# Tuning a minibinder against a NOP52 variant

The target is a nucleolar protein NOP52 variant from Hypocreales.

Target sequence: MAATALPFIRNLASSNSKLRTQSISTLESYLSTRQTLPRDEAQKLWTGLFYALWMSDRARAQQHLADRIASLAPPDAGLESWYASFWEVISRQWSSIDALRLDKFLLLVRRLLAAQVRWAVRSGEFGLVAGVLKC

Starting binder: SSERLEEIIERYRRRLRESRNGRDEILNEMFEELIEELRKQGGDPEALSYLMAMIRIIFDVFKEFIAKGELTDELLELLLEVLLVLVERYLR

Folding the sequences together gives this model.
Amino acid sequence: MAATALPFIRNLASSNSKLRTQSISTLESYLSTRQTLPRDEAQKLWTGLFYALWMSDRARAQQHLADRIASLAPPDAGLESWYASFWEVISRQWSSIDALRLDKFLLLVRRLLAAQVRWAVRSGEFGLVAGVLKC
Amino acid sequence: SSERLEEIIERYRRRLRESRNGRDEILNEMFEELIEELRKQGGDPEALSYLMAMIRIIFDVFKEFIAKGELTDELLELLLEVLLVLVERYLR
């Protein structure tokens, strides 16, 4: 059953930081082999990651968590879906980010944009970043 | 309206193409002009807040590539195109 196959998604939004951290580790392993990544699945993952960052409340932990989340990626074949889903989730959820949380989300977005730019450079397809943002 | 912002971006694109030195200062001027134009337009506060944040992030990325000596003409054009897409999508 799909819900039981990905139980770590619910724990990404847990108020328990240990469960959040374990879920991110599980997600890292899960992504490492995903040559194809359905858009709806990627959106669920990013929604969970959004709340994982949201729930982090220690200043040093917030920066490390944002950097860790930004480093998560499937193989290159899945990156279009991964980045498109990020922009869909972050744009939808932006109005819910209060002033106290804004800096960690700005860091996350900056890291993800830089990663997309590097992807465009190594693939030689510079239109990939603009095309992803149009979604 | 996105047309005014697109005109600003195109004017600065021409200046950036013509000058390899001093791109940091040109980008600072561009950022300030875009933010000032956005403040003048008003509109939906949530869309405006998001767009201003994304513009700041894009300029932070420009600055990062300049500081590393990695802002090629190709990357410059890519980041300018990202700005145009963002403006067009969120101010229509």
């Amino acid at each position: 059953m799909a819900a039981t196959a990905l139980p770590f998604i619910r724990n990404l939004a847990s108020s328990n930081s240990k469960l959040r951290t374990q879920s991110i580790s599980t997600l890292e392993s899960y992504l490492s082999t995903r040559q194809t990544l359905p858009r709806d699945e990627a959106q669920k993952l990013w929604t969970g990651l959004f709340y994982a960052l949201w729930m982090s409340d220690r200043a040093r932990a917030q920066q490390h968590l944002a950097d860790r989340i930004a480093s998560l990626a499937p193989p290159d074949a899945g990156l279009e879906s991964w980045y498109a889903s990020f922009w869909e989730v972050i744009s939808r959820q932006w109005s819910s980010i209060d002033a106290l949380r804004l800096d960690k989300f700005l860091l996350l977005v900056r890291r993800l944009l830089a990663a997309q730019v590097r992807w465009a450079v190594r693939s030689g397809e510079f239109g990939l970043v603009a095309g992803v943002l149009k979604c | 309206s996105s047309e005014r912002l697109e005109e600003i971006i195109e004017r600065y694109r021409r200046r950036l193409r013509e000058s390899r030195n001093g791109r940091d200062e040109i980008l600072n001027e561009m950022f300030e002009e875009l933010i000032e134009e956005l403040r003048k337009q008003g509109g939906d506060p949530e869309a405006l807040s998001y767009l201003m944040a994304m513009i700041r992030i894009i300029f932070d990325v420009f600055k990062e590539f300049i500081a590393k000596g990695e802002l090629t003409d190709e990357l410059l054009e890519l980041l300018l195109e990202v700005l145009l897409v963002l403006v067009e999508r969120y101010l229509r």

All structures and binding outcomes here are computed predictions, not measurements.

## Step 1: R89→L

Binder R89, on helix 4, hydrogen-bonds to the backbone of target L133 and C135 and rests against K134. Leucine is predicted to weaken binding severely, so arginine stays. The complex can no longer be modelled reliably, perhaps because a hydrocarbon side chain cannot donate those hydrogen bonds.

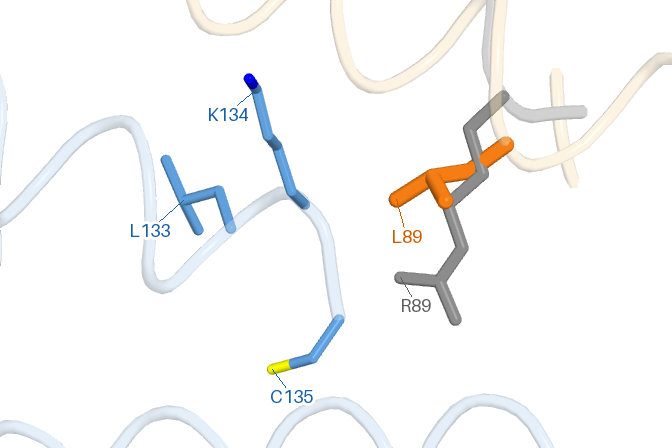
R89→L, with the old side chain in gray, the new one in orange, and target L133, K134 and C135 in blue. Throughout, dashed lines are the polar contacts of just the one model drawn; a bond that most other predictions lack is treated as absent in the text.

## Step 2: Y50→F

On helix 3, binder Y50 lies against target S91 and W94. Computed binding goes up without its hydroxyl, and the mutation is kept. F50 retains W94 while the binder shifts, gaining contacts around target A114, V117 and F126 and losing others, including one with W87. A nonpolar side chain may suit the tryptophan's surroundings better, though the shift could also contribute.

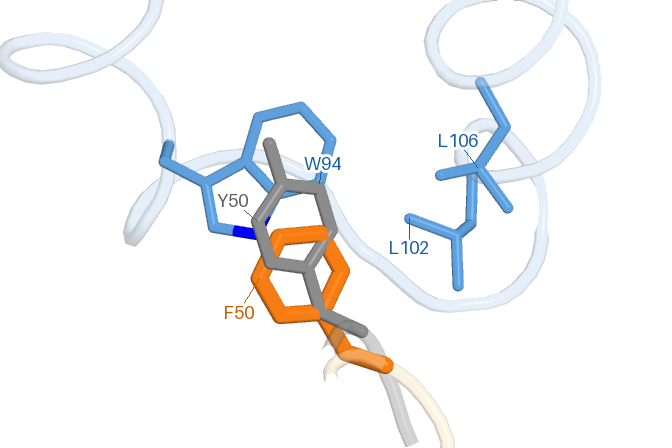
Y50→F near target W94, L102 and L106, with the old binder laid onto the new pose.

## Step 3: E64→L

Binder E64, on helix 3, has no consistent partner on the target. Leucine ranks far worse than the best design so far and is dropped. No dependable binding pose emerges. Direct contacts do not explain this, although the acid may complement the target's nearby arginines from a distance.

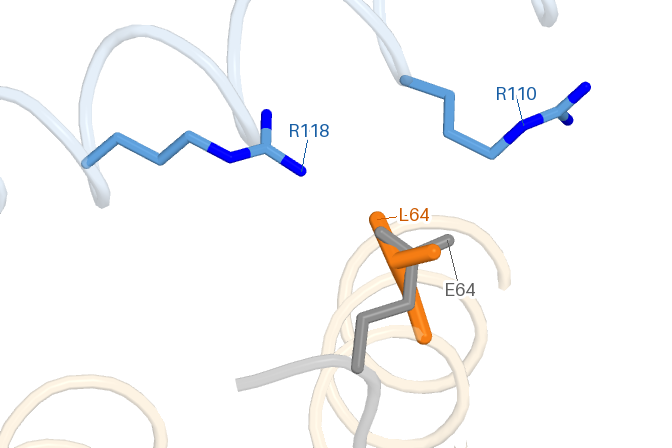
E64→L with target R110 and R118.

## Step 4: F65→E

Binder F65, on helix 3, covers target V117, R118 and V121. Glutamate is predicted to strengthen binding and is carried forward. E65 keeps only V117, but binder V61 now reaches target V117, and binder L75 meets target V121. Removing the ring may let these neighbours settle in, and a negative charge may suit target R118, although no salt bridge appears.

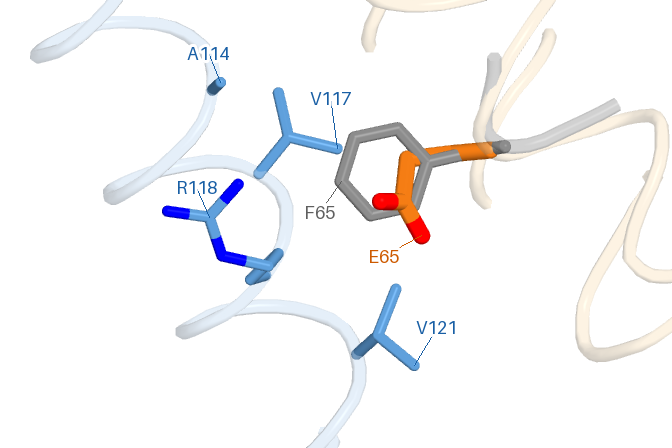
F65→E beside target A114, V117, R118 and V121.

## Step 5: L78→G

From helix 4, binder L78 contacts target F126 and A130. Computed binding drops sharply with glycine, so leucine remains. G78 only grazes F126, and the binder repositions, losing contacts from helix 3 to target L106 and L113. Glycine probably leaves a hydrophobic cavity and loosens the helix.

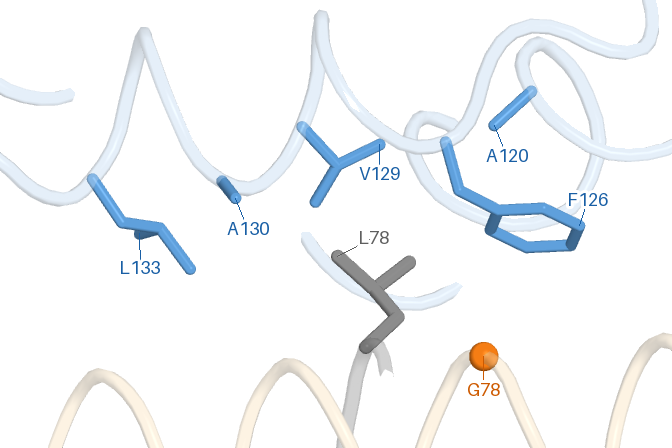
L78→G facing target F126, V129, A130 and L133.

## Step 6: R89→Y

In the best design so far, binder R89 hydrogen-bonds to the backbone of target C135. Tyrosine ranks much worse and is discarded. It finds no lasting partner, and binder V82 loses target L133. The rigid ring presumably cannot aim a donor at the backbone as a flexible, basic side chain can.

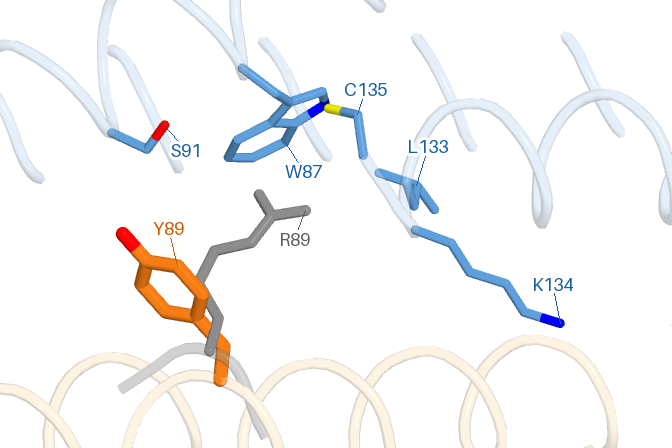
R89→Y with target W87, S91, L133, K134 and C135.

## Step 7: L71→Y

Binder L71 sits in a loop and touches target V121 and F126. Tyrosine leaves computed binding essentially unchanged and is not adopted. It keeps both partners, while binder L75 loses target V121. The loop seems to have room for a ring without profiting from it.

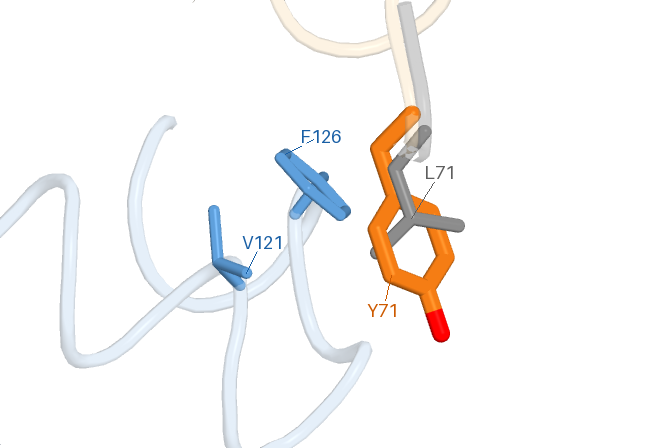
L71→Y next to target V121 and F126.

## Step 8: I57→W

Binder I57, on helix 3, nestles against target L106 and R110. Tryptophan is predicted to weaken binding greatly and is rejected. The binder can no longer be placed with confidence, which suggests that the indole is too bulky to fit between these helices.

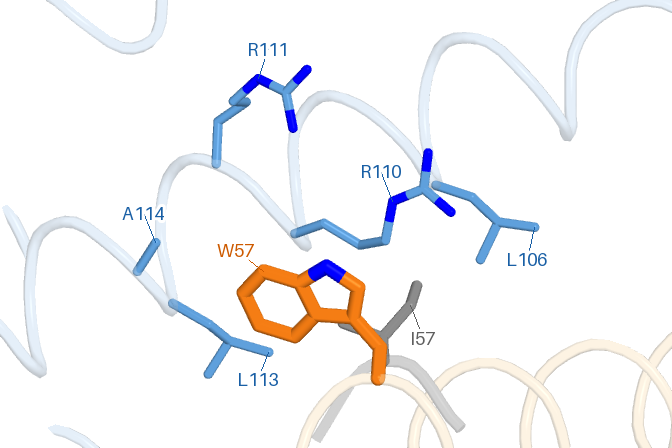
I57→W among target L106, R110, L113 and A114.

## Step 9: F50→M

Binder F50 leans on target W94. Methionine ranks about level, so phenylalanine stays. M50 touches target W94 and L102, and binder M54 also picks up that tryptophan. Nonpolar bulk appears to matter more here than aromaticity.

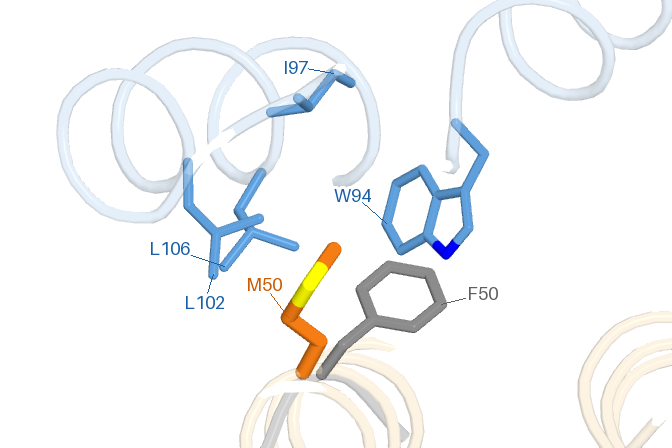
F50→M near target W94, I97, L102 and L106.

## Step 10: V85→R

Binder V85, on helix 4, contacts target L133 and K134. Computed binding hardly moves with arginine, and valine is retained. R85 lies along target K134 and hydrogen-bonds to its backbone, while binder L78 takes up target L133. The polar gain may simply offset the loss of valine's packing.

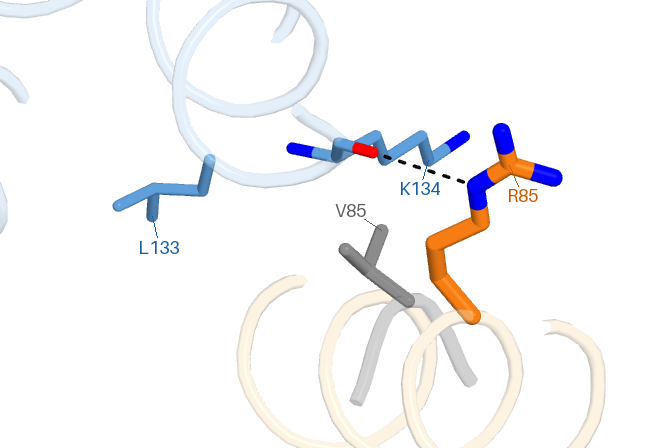
V85→R beside target L133 and K134.

## Step 11: L75→F

Binder L75, on helix 4, fits against target V121 and F126. Phenylalanine ranks far worse and is set aside. It keeps both partners and adds target V117, but its neighbours rearrange: binder V61, L71 and L78 lose target V117, V121 and A130, respectively. Despite some new contacts elsewhere, the ring probably crowds an already filled patch.

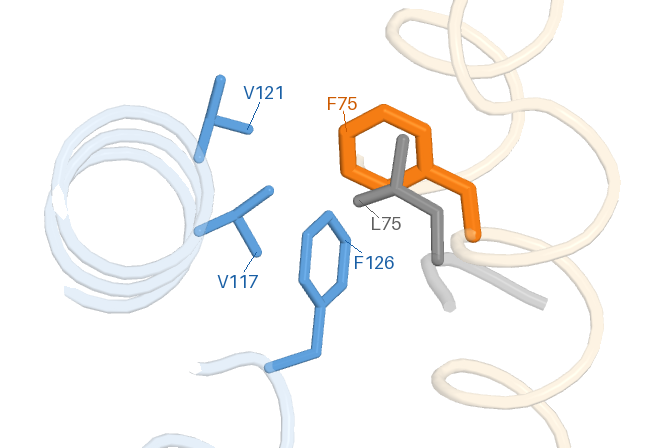
L75→F against target V117, V121 and F126.

## Step 12: I57→L

Binder I57 still touches target L106 and R110. Computed binding goes down with its isomer leucine, so isoleucine is kept. L57 adds target V109, but binder V61 loses target V117 and binder V82 loses target L133. Taken with the tryptophan result, this suggests a site sensitive to shape as well as size.

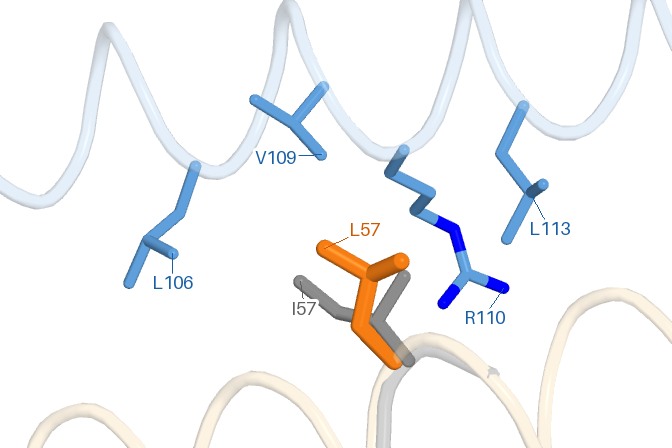
I57→L with target L106, V109, R110 and L113.

## Step 13: R89→K

Binder R89 donates its hydrogen bond to the backbone of target C135. Lysine is predicted to strengthen binding and joins the best design so far. K89 bonds to the backbone of target L133 instead. Binder E46, F50 and A53 gain target S95, S91 and W94, respectively, while some contacts with target V117, V121 and A130 lapse. Unlike leucine or tyrosine, lysine is a flexible, charged donor, and its shorter reach may seat the binder better near target W94.

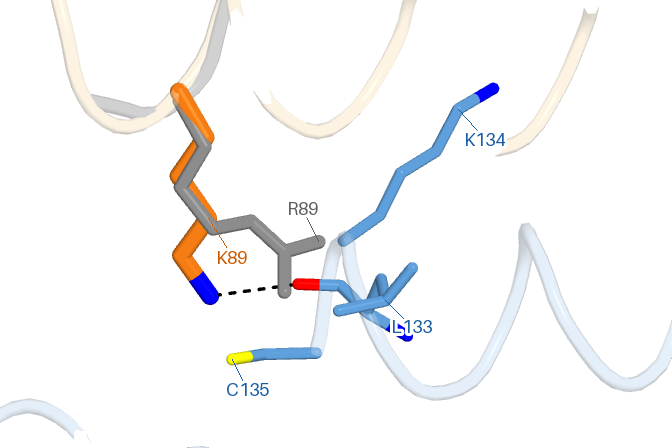
R89→K near target L133, K134 and C135, with the old binder laid onto the new pose.

## Step 14: Y90→H

Binder Y90, on helix 4, touches target S91 and hydrogen-bonds to it. Computed binding falls steeply with histidine, and tyrosine stays. H90 makes no persistent contact, and helix 3 loses packing at target S91 and W94, although the contacts with V117, V121 and A130 return. Histidine is probably too short to reach the serine.

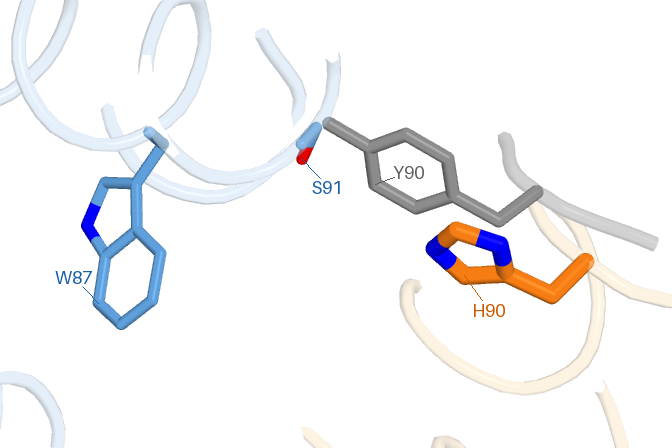
Y90→H with target W87 and S91.

## Step 15: V82→A

Binder V82, on helix 4, sits against target V129 and L133. Alanine ranks worse and is not kept. It only brushes L133, so the likely cost is an underfilled hydrophobic patch.

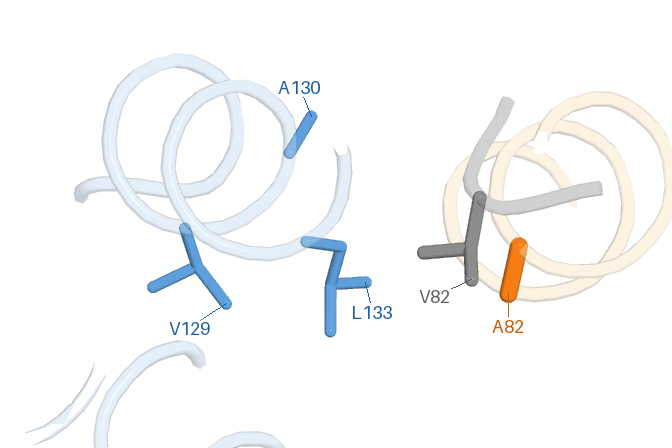
V82→A facing target V129, A130 and L133.

## Step 16: E81→A

Binder E81, on helix 4, makes no sustained contact with the target. Alanine is predicted to weaken binding markedly and is dropped. A81 has no partner either, yet contacts shift away from target S91, W94 and S95 toward V117, V121 and A130. The effect looks indirect, and its cause is unclear.

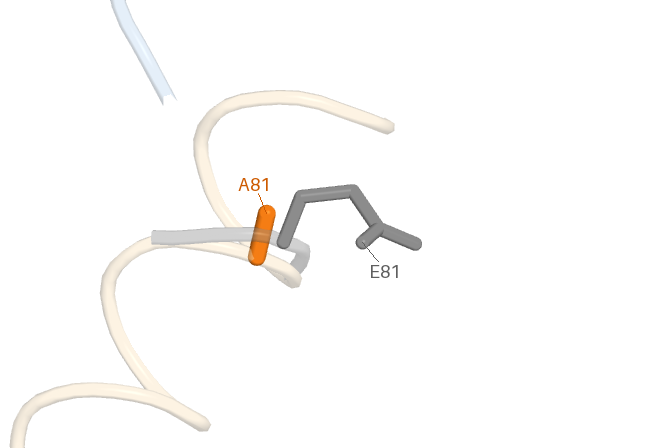
E81→A, with no target residue close enough to draw.

## Step 17: G22→N

Binder G22 lies in a loop that does not engage the target. Asparagine ranks about the same, and glycine remains. N22 also stays out of the interface, which probably explains the tolerance.

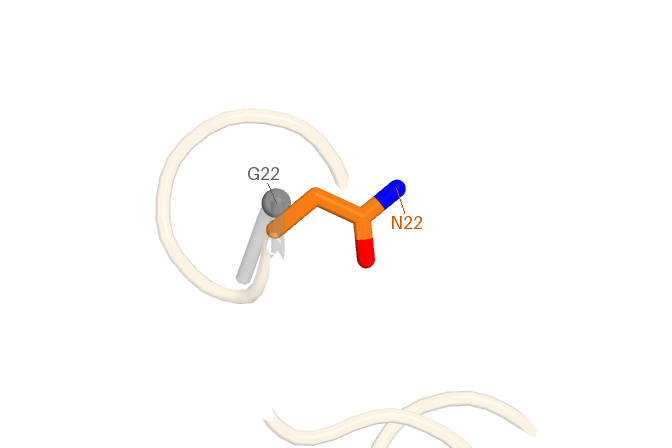
G22→N, with no target residue near enough to show.

## Step 18: E74→M

Binder E74, on helix 4, rests on target F126. Computed binding goes down with methionine, so glutamate stays. M74 touches the same ring, leaving the decline unexplained by contacts.

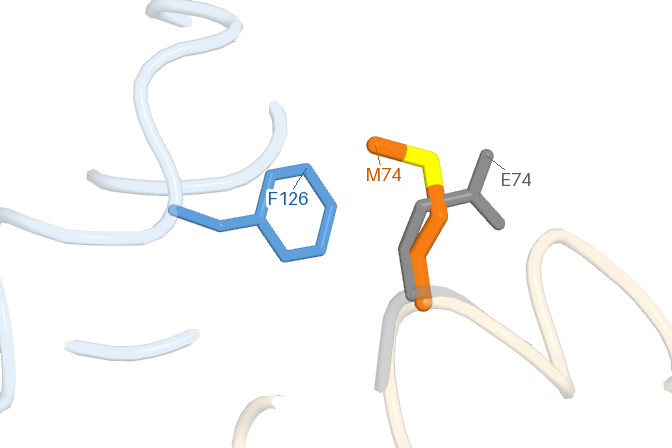
E74→M beside target F126.

## Step 19: S49→L

Binder S49, on helix 3, makes only glancing contact with target W94. Leucine ranks far worse and is rejected. L49 finds no stable partner, and contacts again move from target S91, W94 and S95 toward V117, V121 and A130. The extra bulk may keep this end of the helix from lying close to the target.

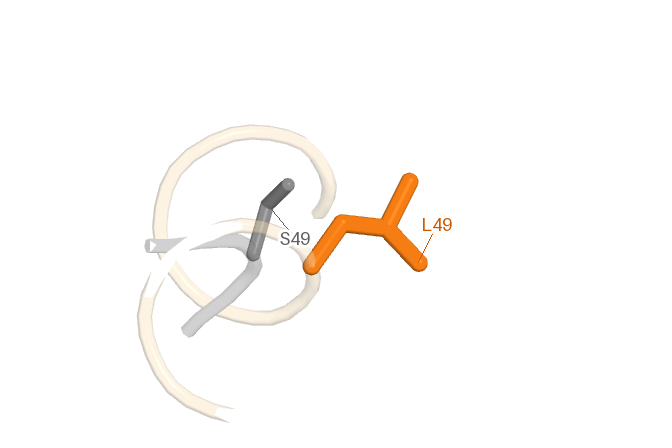
S49→L, with the old binder laid onto the new pose and no target residue close enough to draw.

## The final design and what the target favors

The best design overall carries Y50→F/F65→E/R89→K. It ranks far better than the start, and its interface is predicted with confidence.

Final binder: SSERLEEIIERYRRRLRESRNGRDEILNEMFEELIEELRKQGGDPEALSFLMAMIRIIFDVFKEEIAKGELTDELLELLLEVLLVLVEKYLR

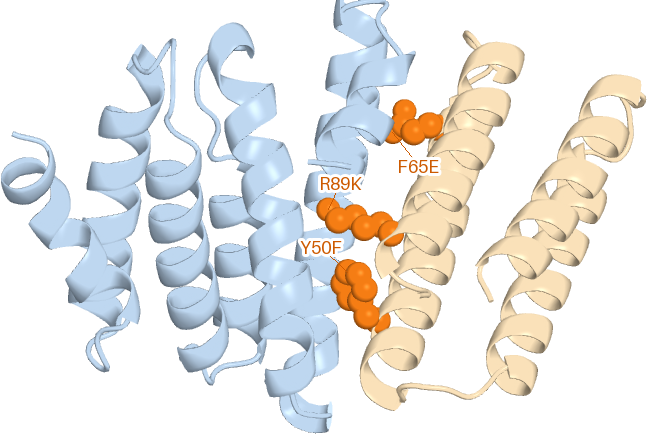
The final complex, with the target in pale blue, the binder in pale orange and the side chains of Y50→F/F65→E/R89→K as orange spheres.

The predictions favor two binder helices with closely fitted nonpolar side chains. On helix 3, position 50 needs nonpolar bulk against target W94, with phenylalanine and methionine about equal. Binder M54, I57 and V61 continue the strip across target W87, L106, V109 and L113, and isoleucine is the best residue tried at 57. Acids suit the stretch near the target's arginines: binder D60 forms a salt bridge with target R110, and glutamate ranks above leucine at 64 and phenylalanine at 65.

On helix 4, binder L75, L78 and V82 cover target F126, V129 and L133. Two polar anchors follow: a flexible, basic donor at 89, preferably lysine, for the backbone of target L133, and tyrosine at 90 for target S91.

The predictions argue against rings at binder positions 57 and 75, smaller side chains at 78, 82 and 90, leucine at 49, and leucine or tyrosine at 89. They also disfavor nonpolar replacements for binder E64, E74 and E81, even though only E74 steadily touches the target.